The target is small ribosomal subunit protein bS6 from Arcobacter.

Target sequence: MSKIKHYETMFILKPTLTEEETVAQIENIRAIIEKNGGEIAAFENVGIKELAYEIEKCKRGYYYVIYFRGNPSGIAEIERNYRINENLIRFIFIKYDSKKEVASWTKMSEEAAKKASK

Starting binder sequence: GPVEEAIRFAREALRLAEEDPEAFARLVDERMAQSLKLPAPVNRATSAANMSEPGDYSALRAYLESLQ

In silico complex, binder last:
């Protein structure tokens, strides 16, 4: 591991998942990140929201955000695992590189941690 | 650069949100699918657009303002 980077991932789970299935999927996603060298800094349950694109009217999903640190070498495998997961409707990865960007990542991850503890 | 690219994306997304919601949705989805190939400012704008609810794009507007 030559260099640790700051990442954010937002992912959206199918609205048809039960509470139990949703918890299992979140734990699976956390495990995938950790198995590939990621250290989770914060987790946020954003809630149910309307999707950004219209495929079917009023289509929704469960939105979550994870802030983690990890080696860039592991990110492709994490994405591959997201891509093959049929319960993930959409996802995004954001790598924070510059000092200013890392400062933003830090602020957002701390805010997410505060919401989770409320 | 990446900031200018993010500004262009955010402006286009806000315009489409008003004028053509289906095109807005396609633009956002396409950018999310390419996130590992895009710089952080663009991905932050994309995420802000995706986190928006119909009729409430304040998060995307706030991010655009923060860029310049």
């Amino acid at each position: 591991m030559s260099k640790i980077k700051h990442y954010e991932t937002m992912f959206i789970l199918k609205p048809t998942l039960t509470e139990e299935e949703t918890v299992a999927q979140i734990e699976n996603i956390r495990a995938i990140i950790e198995k590939n060298g990621g250290e989770i800094a914060a987790f946020e349950n954003v809630g149910i929201k309307e999707l950004a694109y219209e495929i079917e009217k009023c289509k929704r999903g469960y939105y979550y955000v994870i802030y983690f640190r990890g080696n860039p070498s592991g990110i492709a495998e994490i994405e591959r695992n997201y891509r093959i997961n049929e319960n993930l409707i959409r996802f995004i990865f954001i790598k924070y590189d510059s000092k200013k960007e890392v400062a933003s990542w830090t602020k957002m991850s701390e805010e997410a941690a505060k919401k989770a503890s409320k | 650069g990446p900031v200018e690219e993010a500004i262009r994306f955010a402006r286009e997304a806000l315009r489409l949100a008003e004028e053509d919601p289906e095109a807005f949705a396609r633009l956002v989805d396409e950018r999310m699918a390419q996130s590992l190939k895009l710089p952080a400012p663009v991905n932050r704008a994309t995420s802000a657009a995706n986190m928006s609810e119909p009729g409430d794009y304040s998060a995307l507007r706030a991010y655009l303002e923060s860029l310049q």

All structures and binding outcomes here are computed predictions, with no affinity measurements behind them.

Problem. Do the binder substitutions P41V and R44Y, both in helix 3, cost any predicted binding?

Solution. Yes, predicted binding falls, and the starting design remains the incumbent. R44 lies against target I94, Y96 and M108, whereas tyrosine keeps only M108. V41 loses proline's faint touch on target E101. Arginine's flexible reach may suit this patch, though neither substitution is isolated.

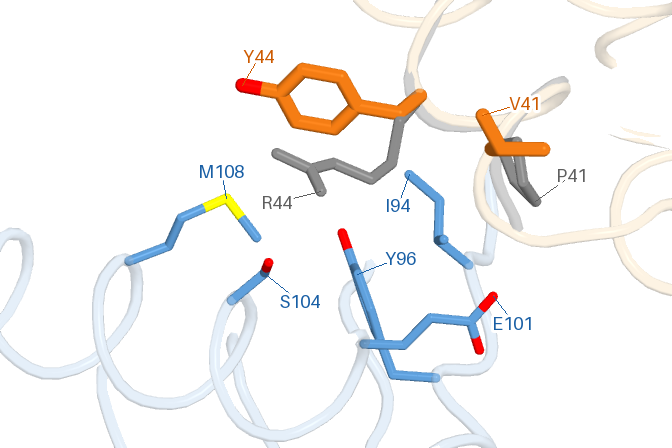
R44Y and P41V near target I94, Y96, E101 and M108, with old side chains gray, new ones orange and target residues blue. Here and below, any dashes link polar atoms that lie close in one sampled model; the discussion ignores those that don't recur across predictions.

Problem. If we make T46V and S47Q in helix 3, do we lose predicted affinity?

Solution. No, we gain it, and both are carried forward. Valine preserves threonine's contact with target I92 using a wholly nonpolar side chain. S47 only grazes the target, but the longer glutamine hydrogen-bonds to target E8 and meets M10 and I92. Either substitution could contribute.

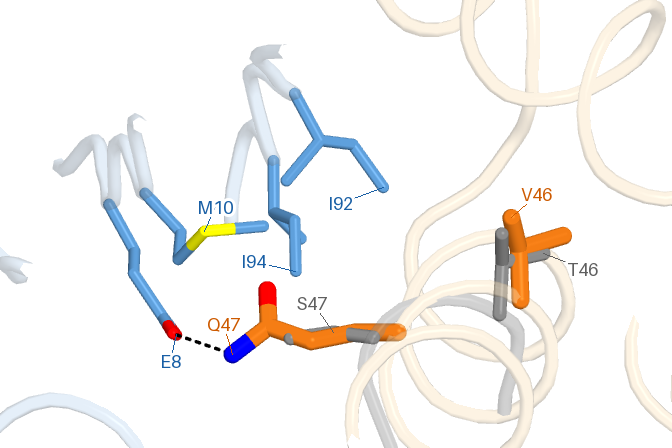
S47Q and T46V beside target E8, M10, I92 and I94.

Problem. Tell me whether S35V in helix 2, with N50V in helix 3, leaves predicted binding better or worse than the incumbent's.

Solution. Far worse, with no reliable placement of the binder. S35 normally touches target I92 and hydrogen-bonds to the F93 backbone, while N50 skims target M10, I12 and their neighbours. Losing serine's hydroxyl is a plausible cause, but N50V may share the blame.

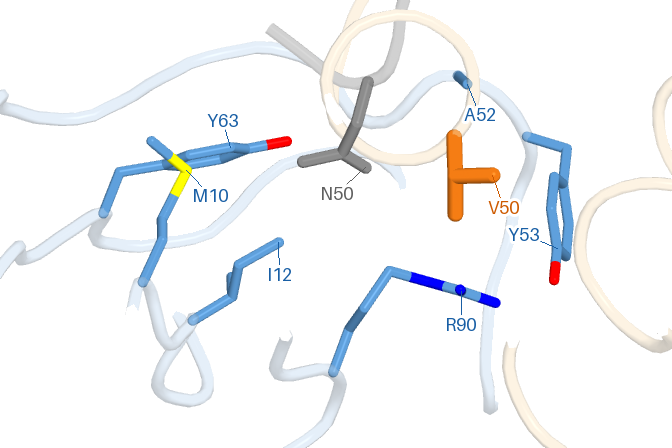
N50V among target M10, I12, Y63 and R90.

Problem. Answer with up, down or flat: how do A25S and S35L in helix 2 affect predicted binding?

Solution. Down sharply, leaving the binding geometry uncertain. Serine puts a polar group where A25 meets target Y53, and leucine removes the S35 hydrogen bond to target F93. Both designs replacing S35 fare badly, suggesting a need for its small, polar side chain, although each carries another substitution.

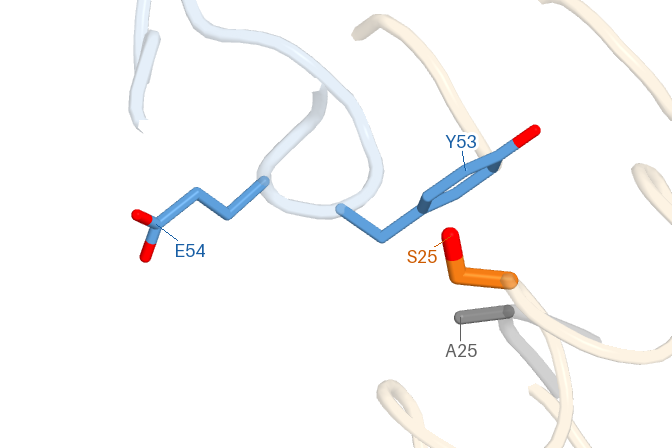
A25S near target Y53 and E54, with the variant laid onto the earlier design's pose.

Problem. Does pairing V46L in helix 3 with E53A in the following loop cost any predicted binding?

Solution. Yes, a great deal, and no dependable complex emerges. In the incumbent, V46 rests against target I92, and E53 touches target E50 and hydrogen-bonds to its backbone. Leucine may crowd the first site, and alanine cannot make side-chain hydrogen bonds at the second; their effects cannot be separated.

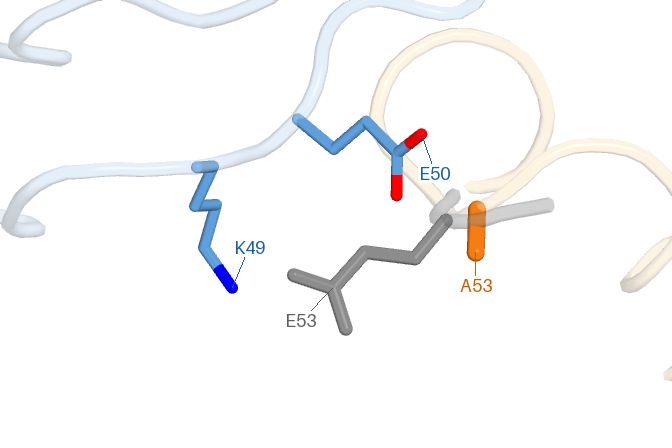
E53A beside target K49 and E50.

Problem. If we make N43L and N50D in helix 3, do we lose predicted affinity?

Solution. Yes, heavily, and the model cannot settle on a binding mode. Leucine replaces an amide nestled against target I92 and I94. Aspartate introduces a charge where N50 brushes the nonpolar target M10 and I12, although R90 is also close. Either change could be responsible.

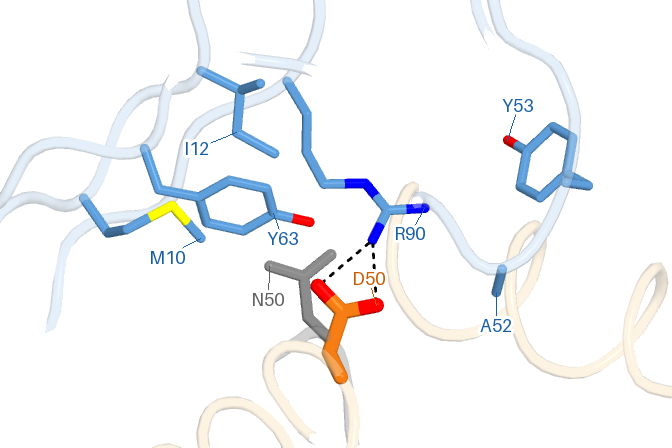
N50D among target M10, I12, Y63 and R90.

Problem. Tell me whether N50L alone leaves predicted binding better or worse than the incumbent's.

Solution. Better, and this design becomes the incumbent. Where asparagine makes only glancing contacts, leucine settles against target M10 and Y53, with a backbone hydrogen bond to Y63. Binder M51 also gains target M10. Leucine probably has the length and nonpolar surface to fill this site.

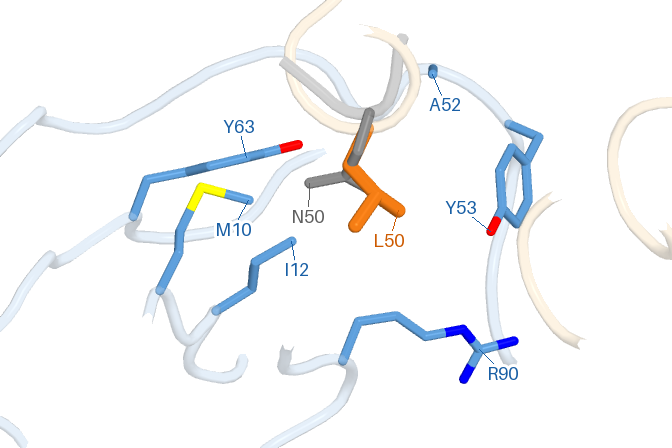
N50L among target M10, I12, Y53 and Y63.

Problem. Up, down or flat: how do A25F in helix 2 and Q47H in helix 3 affect predicted binding?

Solution. Far down. F25 keeps target Y53 and adds R90, but neighbouring binder D29 loses its packing with Y53. H47 retains target M10 while giving up I94 and glutamine's hydrogen bond to E8. Either ring may fit poorly where a small or flexible side chain sat.

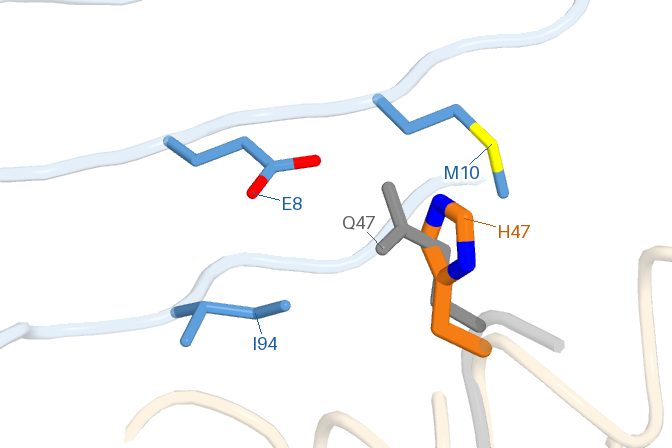
Q47H beside target E8, M10 and I94.

Problem. Does N43L by itself cost any predicted binding?

Solution. Yes, a large amount. Leucine keeps target I94 but loses I92, and in helix 2, M32 comes away from target R90 and F91. Asparagine's shape and polarity seem to help seat the binder despite the nonpolar neighbours. This substitution could therefore explain the earlier loss with N50D.

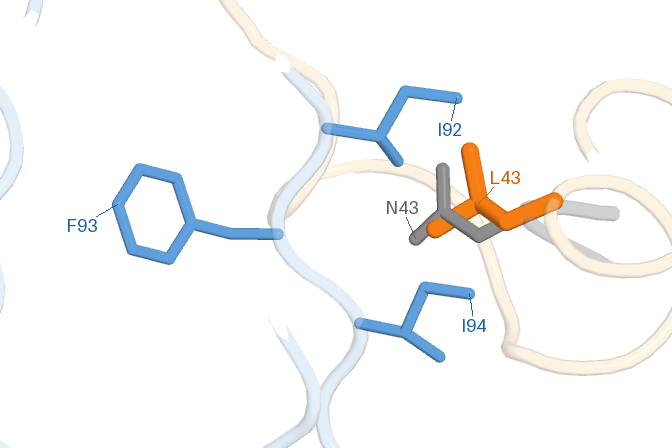
N43L beside target I92, F93 and I94.

Problem. If we make D29F in helix 2, do we lose predicted affinity?

Solution. Yes, severely, and the binder has no trustworthy placement. D29 touches and hydrogen-bonds to target Y53 and forms a salt bridge with R90. Phenylalanine can supply neither polar interaction, so the compact carboxylate is probably an anchor.

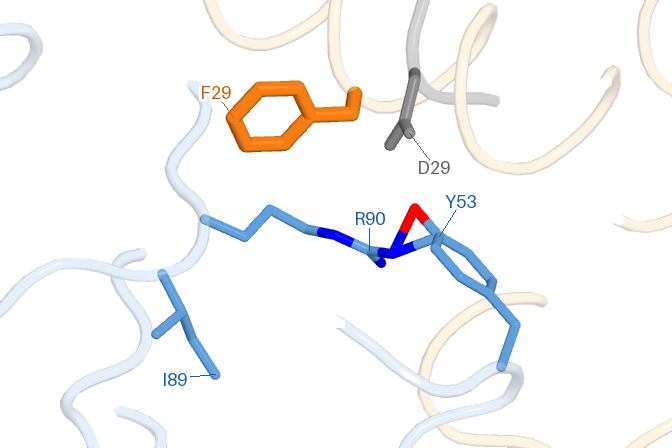
D29F beside target Y53, I89 and R90.

Problem. Tell me whether D29Y with A33I, both in helix 2, leaves predicted binding better or worse than the incumbent's.

Solution. Much worse, with the complex left uncertain. Tyrosine offers a hydroxyl but no charge for target R90, and isoleucine adds bulk where A33 just reaches target E79. As with D29F, losing aspartate may be explanation enough, so A33I cannot be judged.

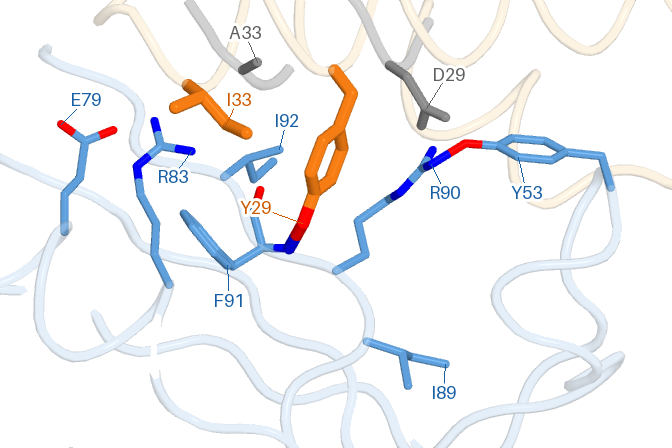
D29Y and A33I near target Y53, E79 and R90.

Problem. Up, down or flat: how do M32L in helix 2 and A59K in helix 4 affect predicted binding?

Solution. Up, and both join the incumbent. L32 keeps methionine's contacts with target R90 and I92 but drops F91. Elsewhere, binder L50 gains target I12, and binder S52 forms a backbone hydrogen bond with target A52. Position 59 makes no lasting contact with either side chain. The binder may sit better overall, but the credit cannot be assigned.

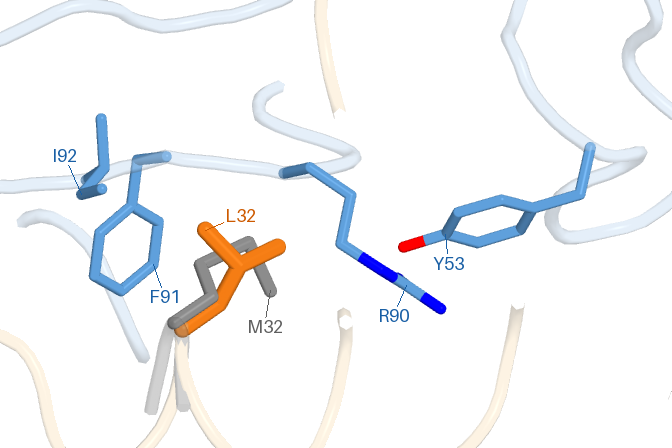
M32L beside target R90, F91 and I92.

Problem. Do V28L in helix 2 and Q47M in helix 3 cost any predicted binding?

Solution. No, predicted binding roughly holds, and the incumbent stays. L28 touches target Y53 as valine does. M47 trades the hydrogen bond to target E8 for packing against it, keeps M10 and I94, and adds I92. A long, flexible side chain may matter more here than that bond.

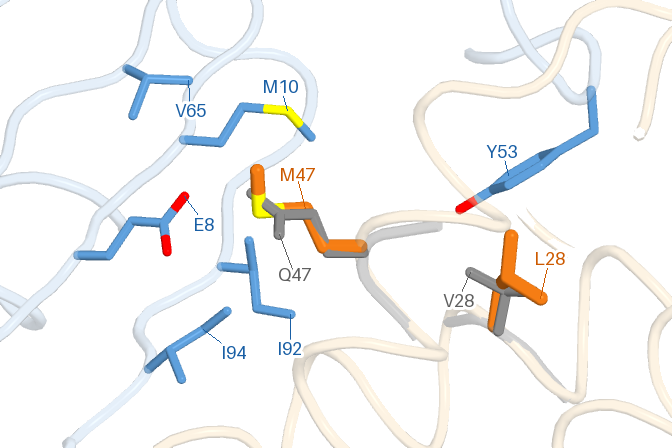
Q47M and V28L near target E8, M10, Y53, I92 and I94.

Problem. If we make E53K in the loop after helix 3, do we lose predicted affinity?

Solution. No, it is about the same, and the substitution is not kept. Binder E53 forms a salt bridge with target K49 but also sits near the negative E50. Lysine gives up the bridge and relieves the repulsion while still touching E50, so the effects may cancel.

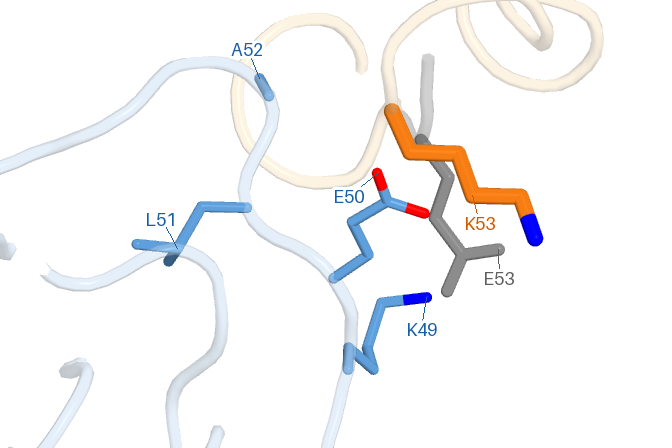
E53K beside target K49 and E50.

Problem. Tell me whether P41A with L50E, both in helix 3, leaves predicted binding better or worse than the incumbent's.

Solution. Worse. E50 in the binder hydrogen-bonds to target Y63 and forms a salt bridge with R90, but abandons leucine's contacts with target M10, I12 and Y53. The polar gains probably do not repay that loss. A41 also loses proline's slight contact with target E101 and may contribute.

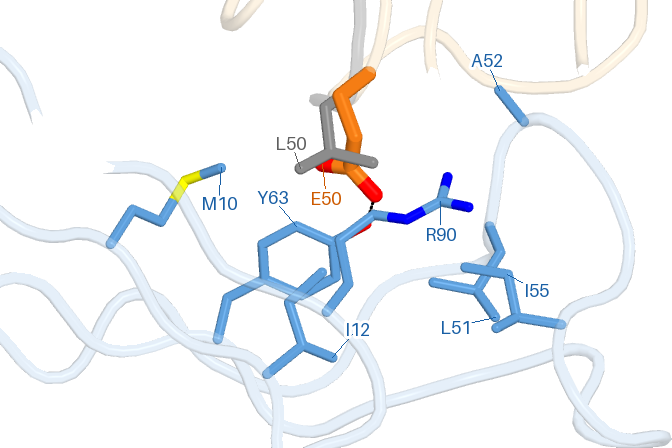
L50E among target M10, I12, Y63 and R90.

Problem. Up, down or flat: how do L32V in helix 2 and M51G in helix 3 affect predicted binding?

Solution. Down, so the incumbent stands. The shorter V32 loses target I92 and only grazes R90. G51 keeps the backbone hydrogen bond to target K49 but has no side chain to meet M10. Both remove nonpolar contact, and glycine may also loosen the helix.

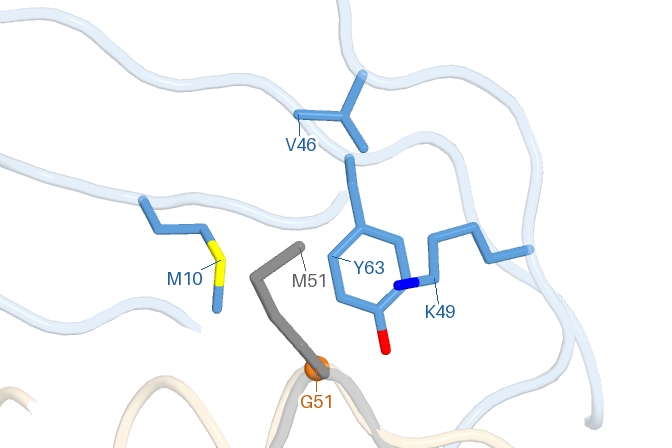
M51G near target M10, V46, K49 and Y63.

The best design carries T46V, S47Q, N50L, M32L and A59K. It has a confidently modelled interface and is predicted to bind far better than the starting design.

Final binder sequence: GPVEEAIRFAREALRLAEEDPEAFARLVDERLAQSLKLPAPVNRAVQAALMSEPGDYSKLRAYLESLQ

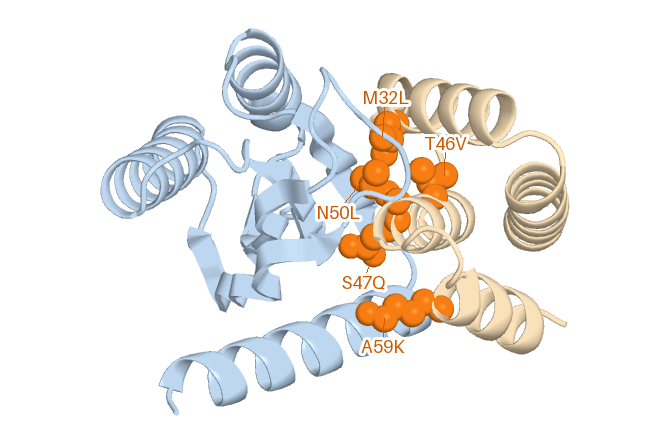
The final complex, with the target pale blue, the binder pale orange and side chains that differ from the start as orange spheres.

Against this target, the predictions favor a binder that covers the nonpolar residues of the strands. The clearest gain comes from leucine at binder position 50, against target M10, I12 and Y53. Binder L32 and V46 cover target I92, M51 meets target M10, and R44 reaches target I94 and Y96. Position 47 appears to suit a long, flexible glutamine or methionine.

The predictions also favor keeping compact polar residues within this surface: binder D29 for target Y53 and R90, and binder N43, which in the final design hydrogen-bonds to the target F93 backbone. Binder S35 bonds to that backbone too and probably belongs with them. Either charge is tolerated at binder position 53.

The substitutions most clearly disfavored are an aromatic ring at binder position 29 and leucine at 43. Paired substitutions give weaker warnings against nonpolar residues at 35, rings at 25, 44 or 47, acids at 50, and shortened side chains at 32 or 51.